# A nanobody against a Nitrososphaerota carbonic anhydrase

The target is a carbonic anhydrase from Nitrososphaerota, possibly one domain of it: MFGTAISCMDGRIQEPIRRYITERFGLEHVDVITQPGIDGVLAGETTGGKSRIELIKCMLSISVNAHGSSTIVISGHYDCAGHPVSDEQHIHDIKKAVSRVKSWDGMSAIQVIGVWINKDWKVEVVA

The binder is a nanobody, numbered sequentially along its chain, and it starts as: QVQLVESGGGSVQPGGSLRLSCVVSGYTSSVFNVGWFRQVPGKGLEWVSGIFTDDGYTYYADSVKGRFTISQDNAKNTVYLQMNSLKPEDTAMYYCAAESSDDDSNRRFSYWGKGTQVTVSS

Here is the predicted structure of the unmutated complex.
Amino acid sequence: MFGTAISCMDGRIQEPIRRYITERFGLEHVDVITQPGIDGVLAGETTGGKSRIELIKCMLSISVNAHGSSTIVISGHYDCAGHPVSDEQHIHDIKKAVSRVKSWDGMSAIQVIGVWINKDWKVEVVA
Amino acid sequence: QVQLVESGGGSVQPGGSLRLSCVVSGYTSSVFNVGWFRQVPGKGLEWVSGIFTDDGYTYYADSVKGRFTISQDNAKNTVYLQMNSLKPEDTAMYYCAAESSDDDSNRRFSYWGKGTQVTVSS
Repeated sequence: MFGTAISCMDGRIQEPIRRYITERFGLEHVDVITQPGIDGVLAGETTGGKSRIELIKCMLSISVNAHGSSTIVISGHYDCAGHPVSDEQHIHDIKKAVSRVKSWDGMSAIQVIGVWINKDWKVEVVA
Repeated sequence: QVQLVESGGGSVQPGGSLRLSCVVSGYTSSVFNVGWFRQVPGKGLEWVSGIFTDDGYTYYADSVKGRFTISQDNAKNTVYLQMNSLKPEDTAMYYCAAESSDDDSNRRFSYWGKGTQVTVSS
């Protein structure tokens, strides 16, 4: 069974996110989709982000349609070089990113969850 | 708090048109997505359409694509649903609902109007 992580490329968050997904949902494998500051990209807060969003859509389509992933976790995190904004802005962007991804074709029946990775590198569900 | 008030419902014959309005008030700057839902008596709640308020991106349920158009007038804090080519199957109570960044719940749509009735019958 596959899940999907949509997260920043930051090396500090990869294990926390993978563990959250595998343990919380009992999943064997996690597909990984990354870009710097991905929560801001998906929320539309990044200039020139249209082509980055299209790439994320392409990768997500493979995860959902080829691997059968039914659980998508979108994260933002503390101290993000790719999206250097306040914690509050990150949480806003994560919520918007979840809503955006759920609006895409083929996603209405897919579970999409937004999480914040705080300064202690703990995962908090925010959407 | 965010408040939503629907209007524009009514009775029409099959093939007719109606335009619903949803006026959004209160703490509107945090609202980023407004959607329409409907409930047919004896059935569950069904999502119909949505619009992202910052860039105007629209999306639709398959059952209404090509017949319904969602739009917004940000100067009036109003979201519209233009319903054309109405069918008896479109008869339902229509609700507008909002997603807001000021909501602490895990739910997407936390703010709801009281609804407006649409009836399509000959």

The site centres on a helical stretch of the target that displays H92, K95, K96, S99, R100, K102 and S103, with V125, V126 and A127 nearby. All structures and binding effects here are computed, and none is measured. Each design is built on and compared with the best so far, called the reference.

## CDR3 and the aromatic residues

What comes of changing F to D at position 32, F to L at position 52 and R to F at position 108, one in each CDR? Predicted affinity falls sharply. In the reference, F32 lies against target K95 and K96, F52 covers target S99, R100 and S103, and R108 hydrogen-bonds to target S99. The new design has no reliable pose, and any of the three substitutions could be responsible.

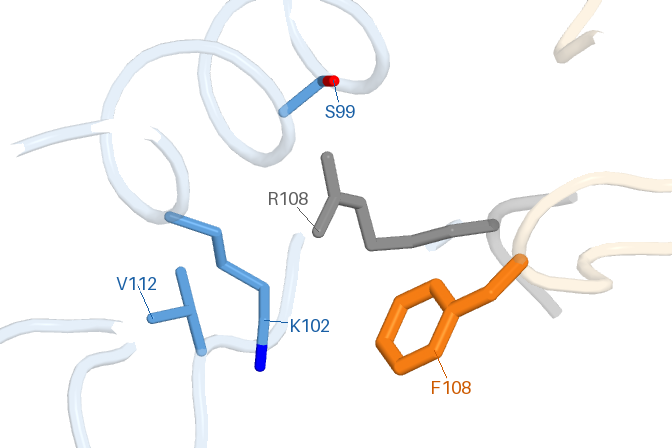
R to F at position 108, overlaid on the earlier pose near target S99, K102 and V112, with the old side chain gray, the new one orange and target residues blue. These views use one predicted model apiece and draw its polar contacts as dashes; the description keeps to bonds found in a majority of the models.

How about Y to F at position 59 in CDR2, with D to N at position 103 and N to W at position 106 in CDR3? This design ranks far worse. Binder Y59 rests on target S103, D103 makes a backbone hydrogen bond with target K95, and N106 only grazes target V125 to A127. Tryptophan may be too bulky there, but the uncertain pose leaves the cause open.

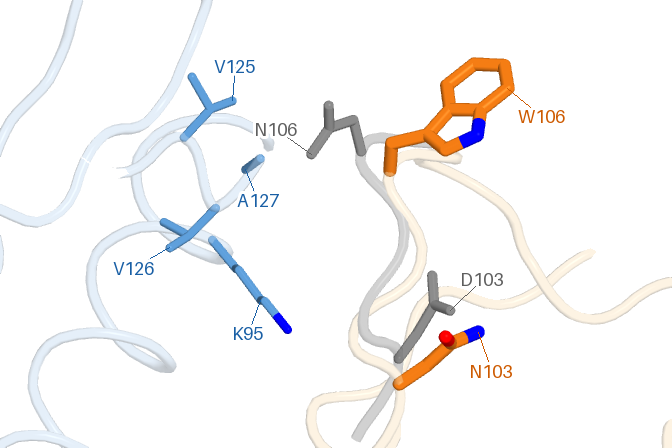
N to W at position 106 and D to N at position 103, overlaid on the earlier pose near target K95 and V125 to A127.

What does R to P at position 108 do alone? The modelled interface deteriorates. Arginine bonds to target S99 and leans its long chain against S99 and K102. Proline has neither that reach nor a hydrogen-bond donor, which may explain why no dependable pose emerges.

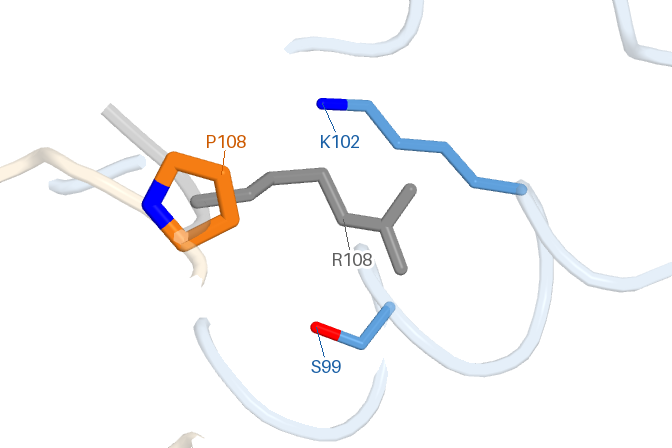
R to P at position 108, beside target S99 and K102.

## CDR2 and the middle of the helix

Where does D to Q at position 55 in CDR2 lead? Predicted affinity decreases steeply. D55 forms a salt bridge with target R100, whereas glutamine is polar but neutral. The binder's placement becomes uncertain, suggesting that the negative charge matters.

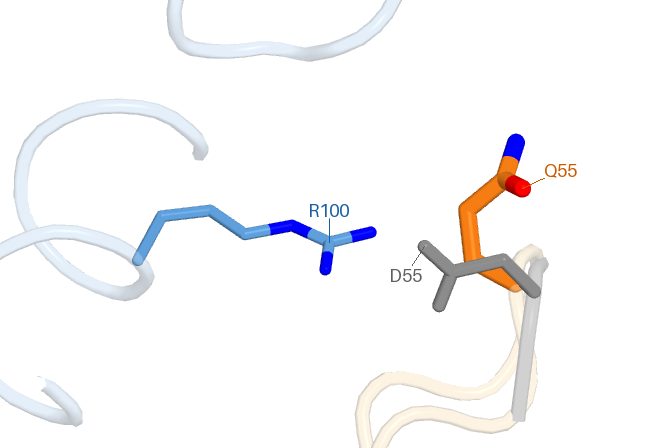
D to Q at position 55, overlaid on the earlier pose near target R100.

What follows from F to W at position 32, Y to F at position 59 and E to P at position 99? The modelled interface deteriorates badly, leaving no trustworthy pose. Proline cannot reproduce the hydrogen bond from binder E99 to target S99, and tryptophan needs more room against target K95 and K96. Position 59 also loses its hydroxyl, and these effects cannot be separated.

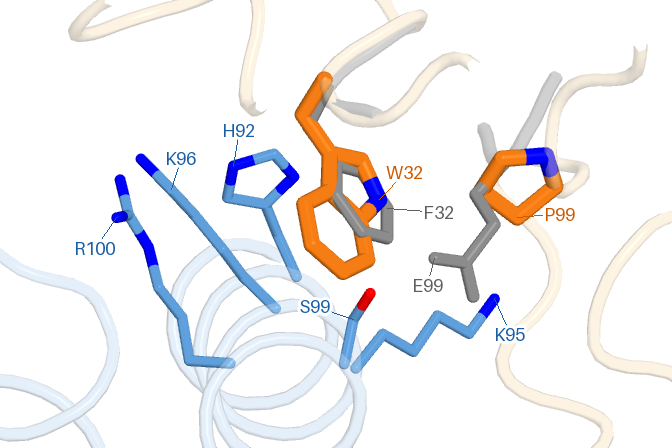
F to W at position 32 and E to P at position 99, overlaid on the earlier pose near target H92, K95, K96, S99 and R100.

What happens with D to E at position 55, D to S at position 103 and S to V at position 105? Predicted affinity rises, and this design becomes the reference. The longer E55 keeps the charge and bridges both target K96 and R100. Binder S103 retains the backbone bond to target K95. Where serine only brushed target V126, V105 sets a hydrophobic side chain against V125, V126 and A127.

Neighbouring contacts shift too. F32 gains target H92, F52 trades target S103 for K96, Y57 gains a hydrogen bond to target S103, and D54 loses its salt bridge to target R100. No single substitution can take the credit.

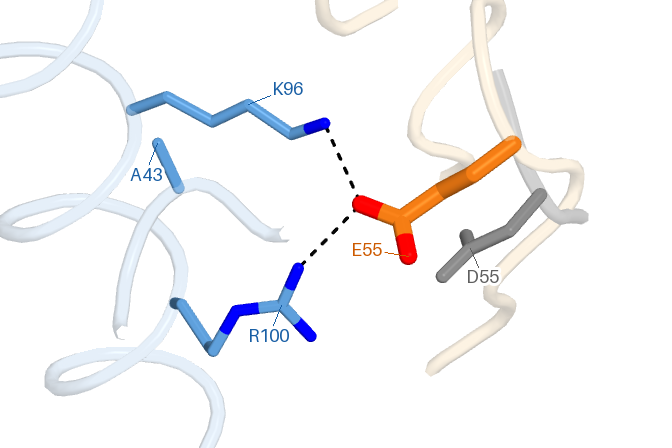
D to E at position 55, beside target A43, K96 and R100.

How does R to W at position 108 fare? It ranks much worse, and the pose is no longer well defined. A broad, rigid ring probably cannot copy the way flexible arginine reaches target S99 for a hydrogen bond.

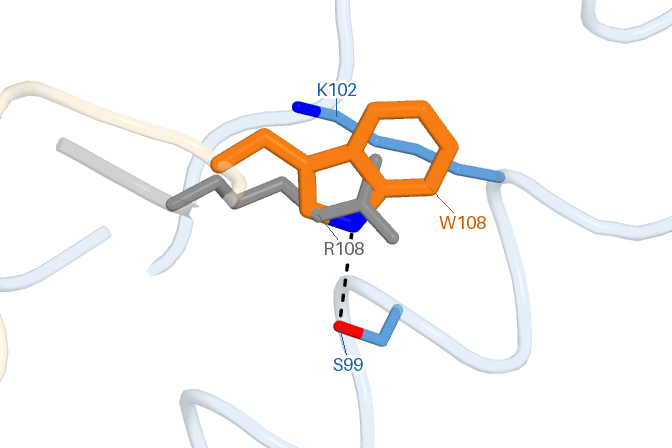
R to W at position 108, beside target S99 and K102.

And E to T at position 99, at the start of CDR3? Predicted affinity falls a long way, with no credible pose. Binder E99 hydrogen-bonds to target S99. Threonine can form such bonds too, but it is uncharged and may be too short to span the gap.

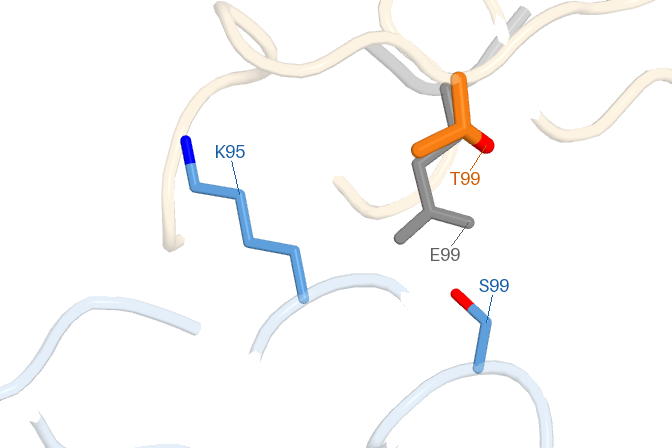
E to T at position 99, beside target K95 and S99.

## CDR1 and the edge of the site

What is the effect of N to G at position 33 in CDR1? The modelled interface improves, and the glycine is carried forward. N33 hydrogen-bonds to target S99 in the starting design but scarcely reaches it in the current reference. G33 makes no lasting target contact, so the contacts do not explain the gain, though removing the side chain might relieve crowding.

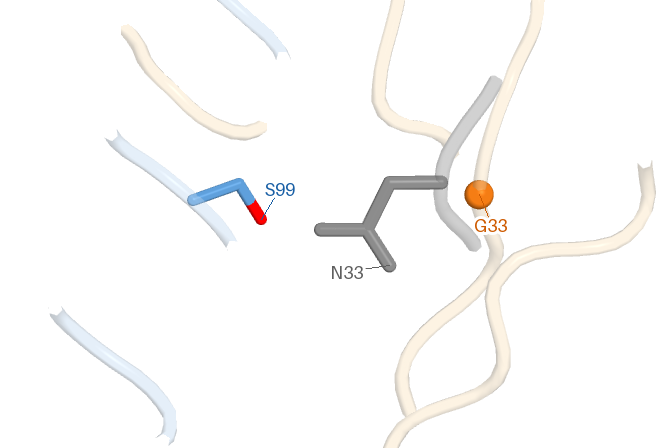
N to G at position 33, beside target S99.

What about S to Q at position 30 in CDR1, with S to A at position 110 in CDR3? Predicted affinity increases, and both substitutions enter the reference. S30 skims target H92, while the longer Q30 lightly touches both E88 and H92. Position 110 has no consistent target contact before or after, so the reason for the gain is unclear.

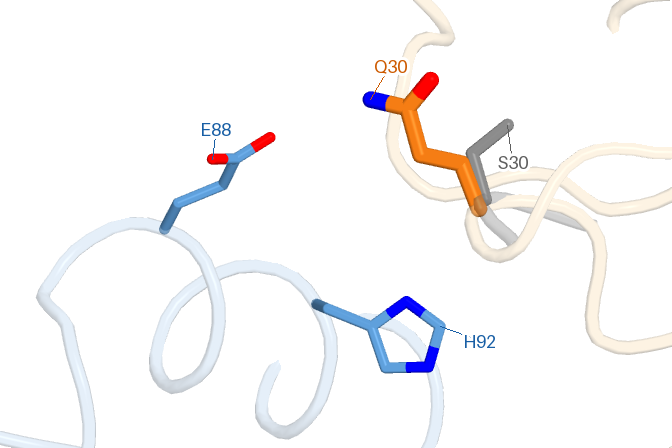
S to Q at position 30, beside target E88 and H92.

## The aromatic residues along the helix

How does the binder respond to F to S at position 52 and Y to W at position 59, both in CDR2? The design ranks far worse and cannot be placed reliably. F52 spreads its ring over target K96, S99 and R100, a surface serine is too small to cover. Tryptophan may also fit poorly where Y59 meets target S103.

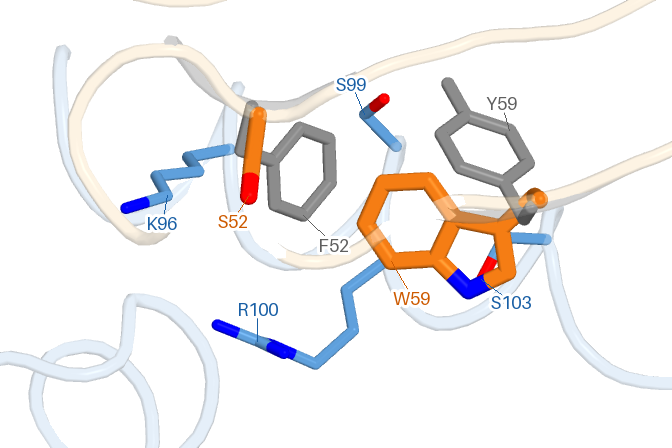
Y to W at position 59 and F to S at position 52, overlaid on the earlier pose near target K96, S99, R100 and S103.

What results from F to Y at position 32, E to W at position 55 and R to T at position 108? Predicted affinity decreases greatly, and the pose is unresolved. Tryptophan cannot form the salt bridges to target K96 and R100, and threonine lacks arginine's reach toward target S99 and K102. Those changes obscure whatever the added hydroxyl at position 32 does.

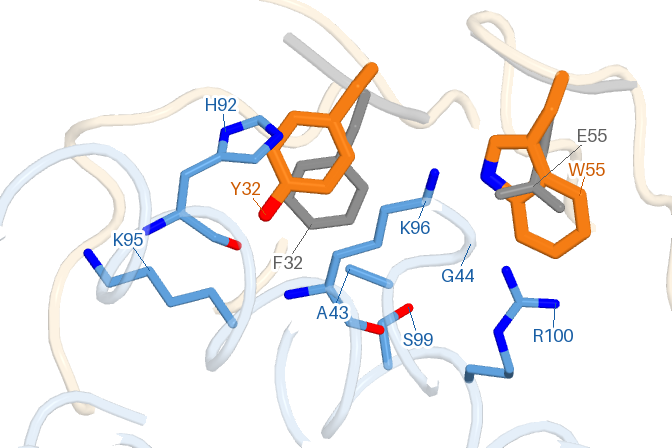
E to W at position 55 and F to Y at position 32, overlaid on the earlier pose near target A43, G44, H92, K95, K96, S99 and R100.

Where do E to S at position 55 and Y to I at position 57 take the design? The modelled interface deteriorates severely, with no convincing pose. Serine drops the charge facing target K96 and R100, and isoleucine lacks the hydroxyl available to Y57 for bonding with target S103. The result fits a need for an acid at position 55 without isolating it.

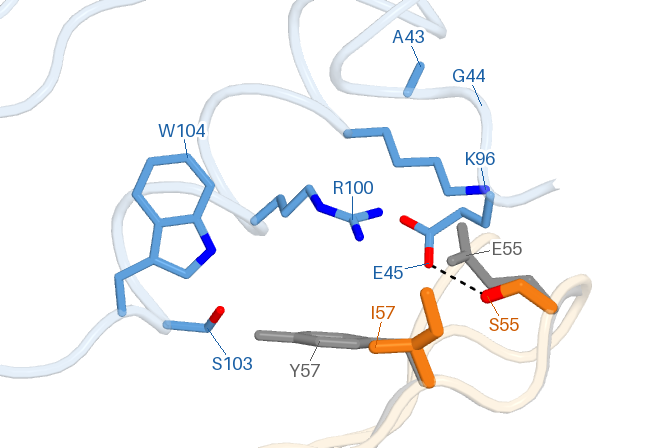
E to S at position 55 and Y to I at position 57, beside target A43 to E45, K96, R100, S103 and W104.

What does F to I at position 32 do on its own? Predicted affinity falls sharply, and the placement becomes doubtful. F32 nestles against target H92, K95, K96 and S99. Isoleucine is also hydrophobic, so the ring's size and flat shape seem to matter.

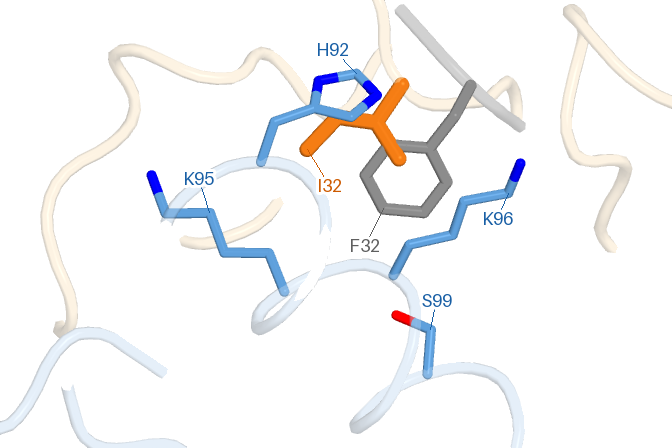
F to I at position 32, beside target H92, K95, K96 and S99.

How do F to P at position 32, S to T at position 101 and S to I at position 103 work together? They rank much worse, yielding no dependable pose. The ring at position 32 is gone. Binder S101 hydrogen-bonds to target H92, and both serines make backbone bonds with target K95, which branched side chains might disturb.

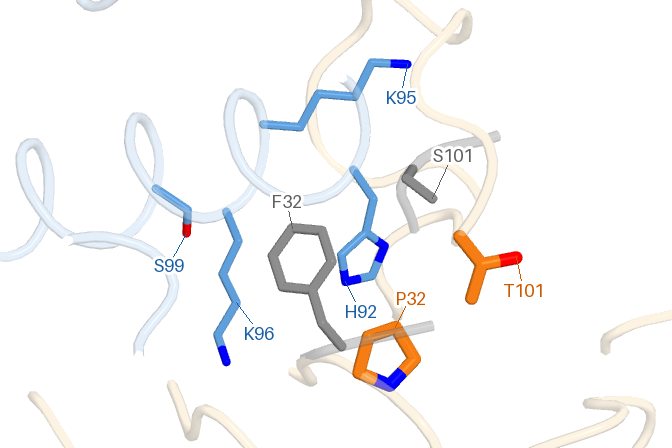
F to P at position 32 and S to T at position 101, overlaid on the earlier pose near target H92, K95, K96 and S99.

What comes of F to Y at position 52, Y to Q at position 59 and S to V at position 101? Predicted affinity decreases steeply, and the pose is uncertain. Valine has no hydroxyl to offer target H92, glutamine removes the ring against target S103, and tyrosine adds a hydroxyl where F52 fits against the helix. Any of these could contribute.

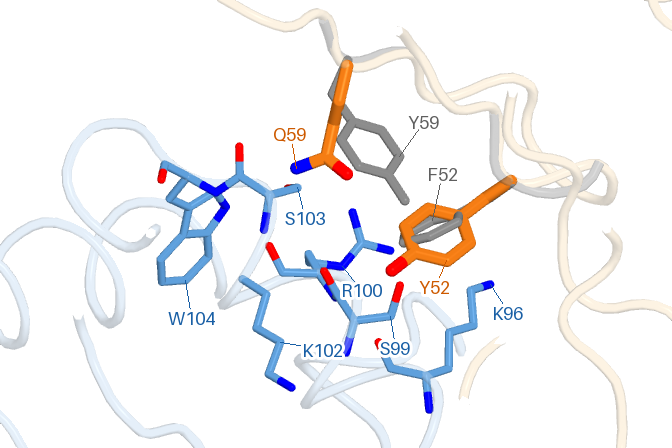
F to Y at position 52 and Y to Q at position 59, overlaid on the earlier pose near target K96, S99, R100 and K102 to W104.

## The whole interface

The best design carries Q30, G33, E55, S103, V105 and A110, and it ranks far better than the start, with a moderately confident predicted interface: QVQLVESGGGSVQPGGSLRLSCVVSGYTSQVFGVGWFRQVPGKGLEWVSGIFTDEGYTYYADSVKGRFTISQDNAKNTVYLQMNSLKPEDTAMYYCAAESSDSDVNRRFAYWGKGTQVTVSS

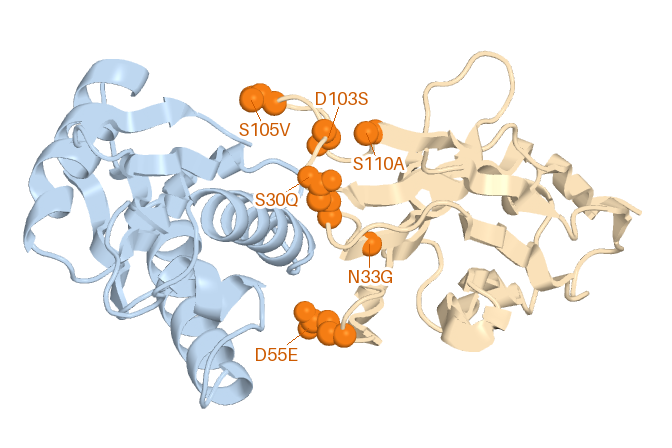
The final complex, with the target pale blue, the binder pale orange and side chains that differ from the start as orange spheres.

The predictions favor a binder that lays aromatic rings along the target's helix and meets its positive charges with acids. Single substitutions give the clearest support to phenylalanine at position 32, an acid at 55 facing target R100, and the long, charged E99 and R108 bonding to target S99. They also favor glycine over asparagine at position 33.

Less firmly, the models favor keeping binder F52, Y57 and Y59 against the helix, serines at 101 and 103 near target H92 and K95, and valine at 105 against target V125 and V126. Binder D54 and K65 add salt bridges to target K96 and D105, although binder D54 and D62 sit near the like charges of target E45 and D105, respectively.

The predictions argue against neutralizing position 55, shortening E99, replacing the ring at 32 with a branched chain, or putting proline or a bulky aromatic at 108.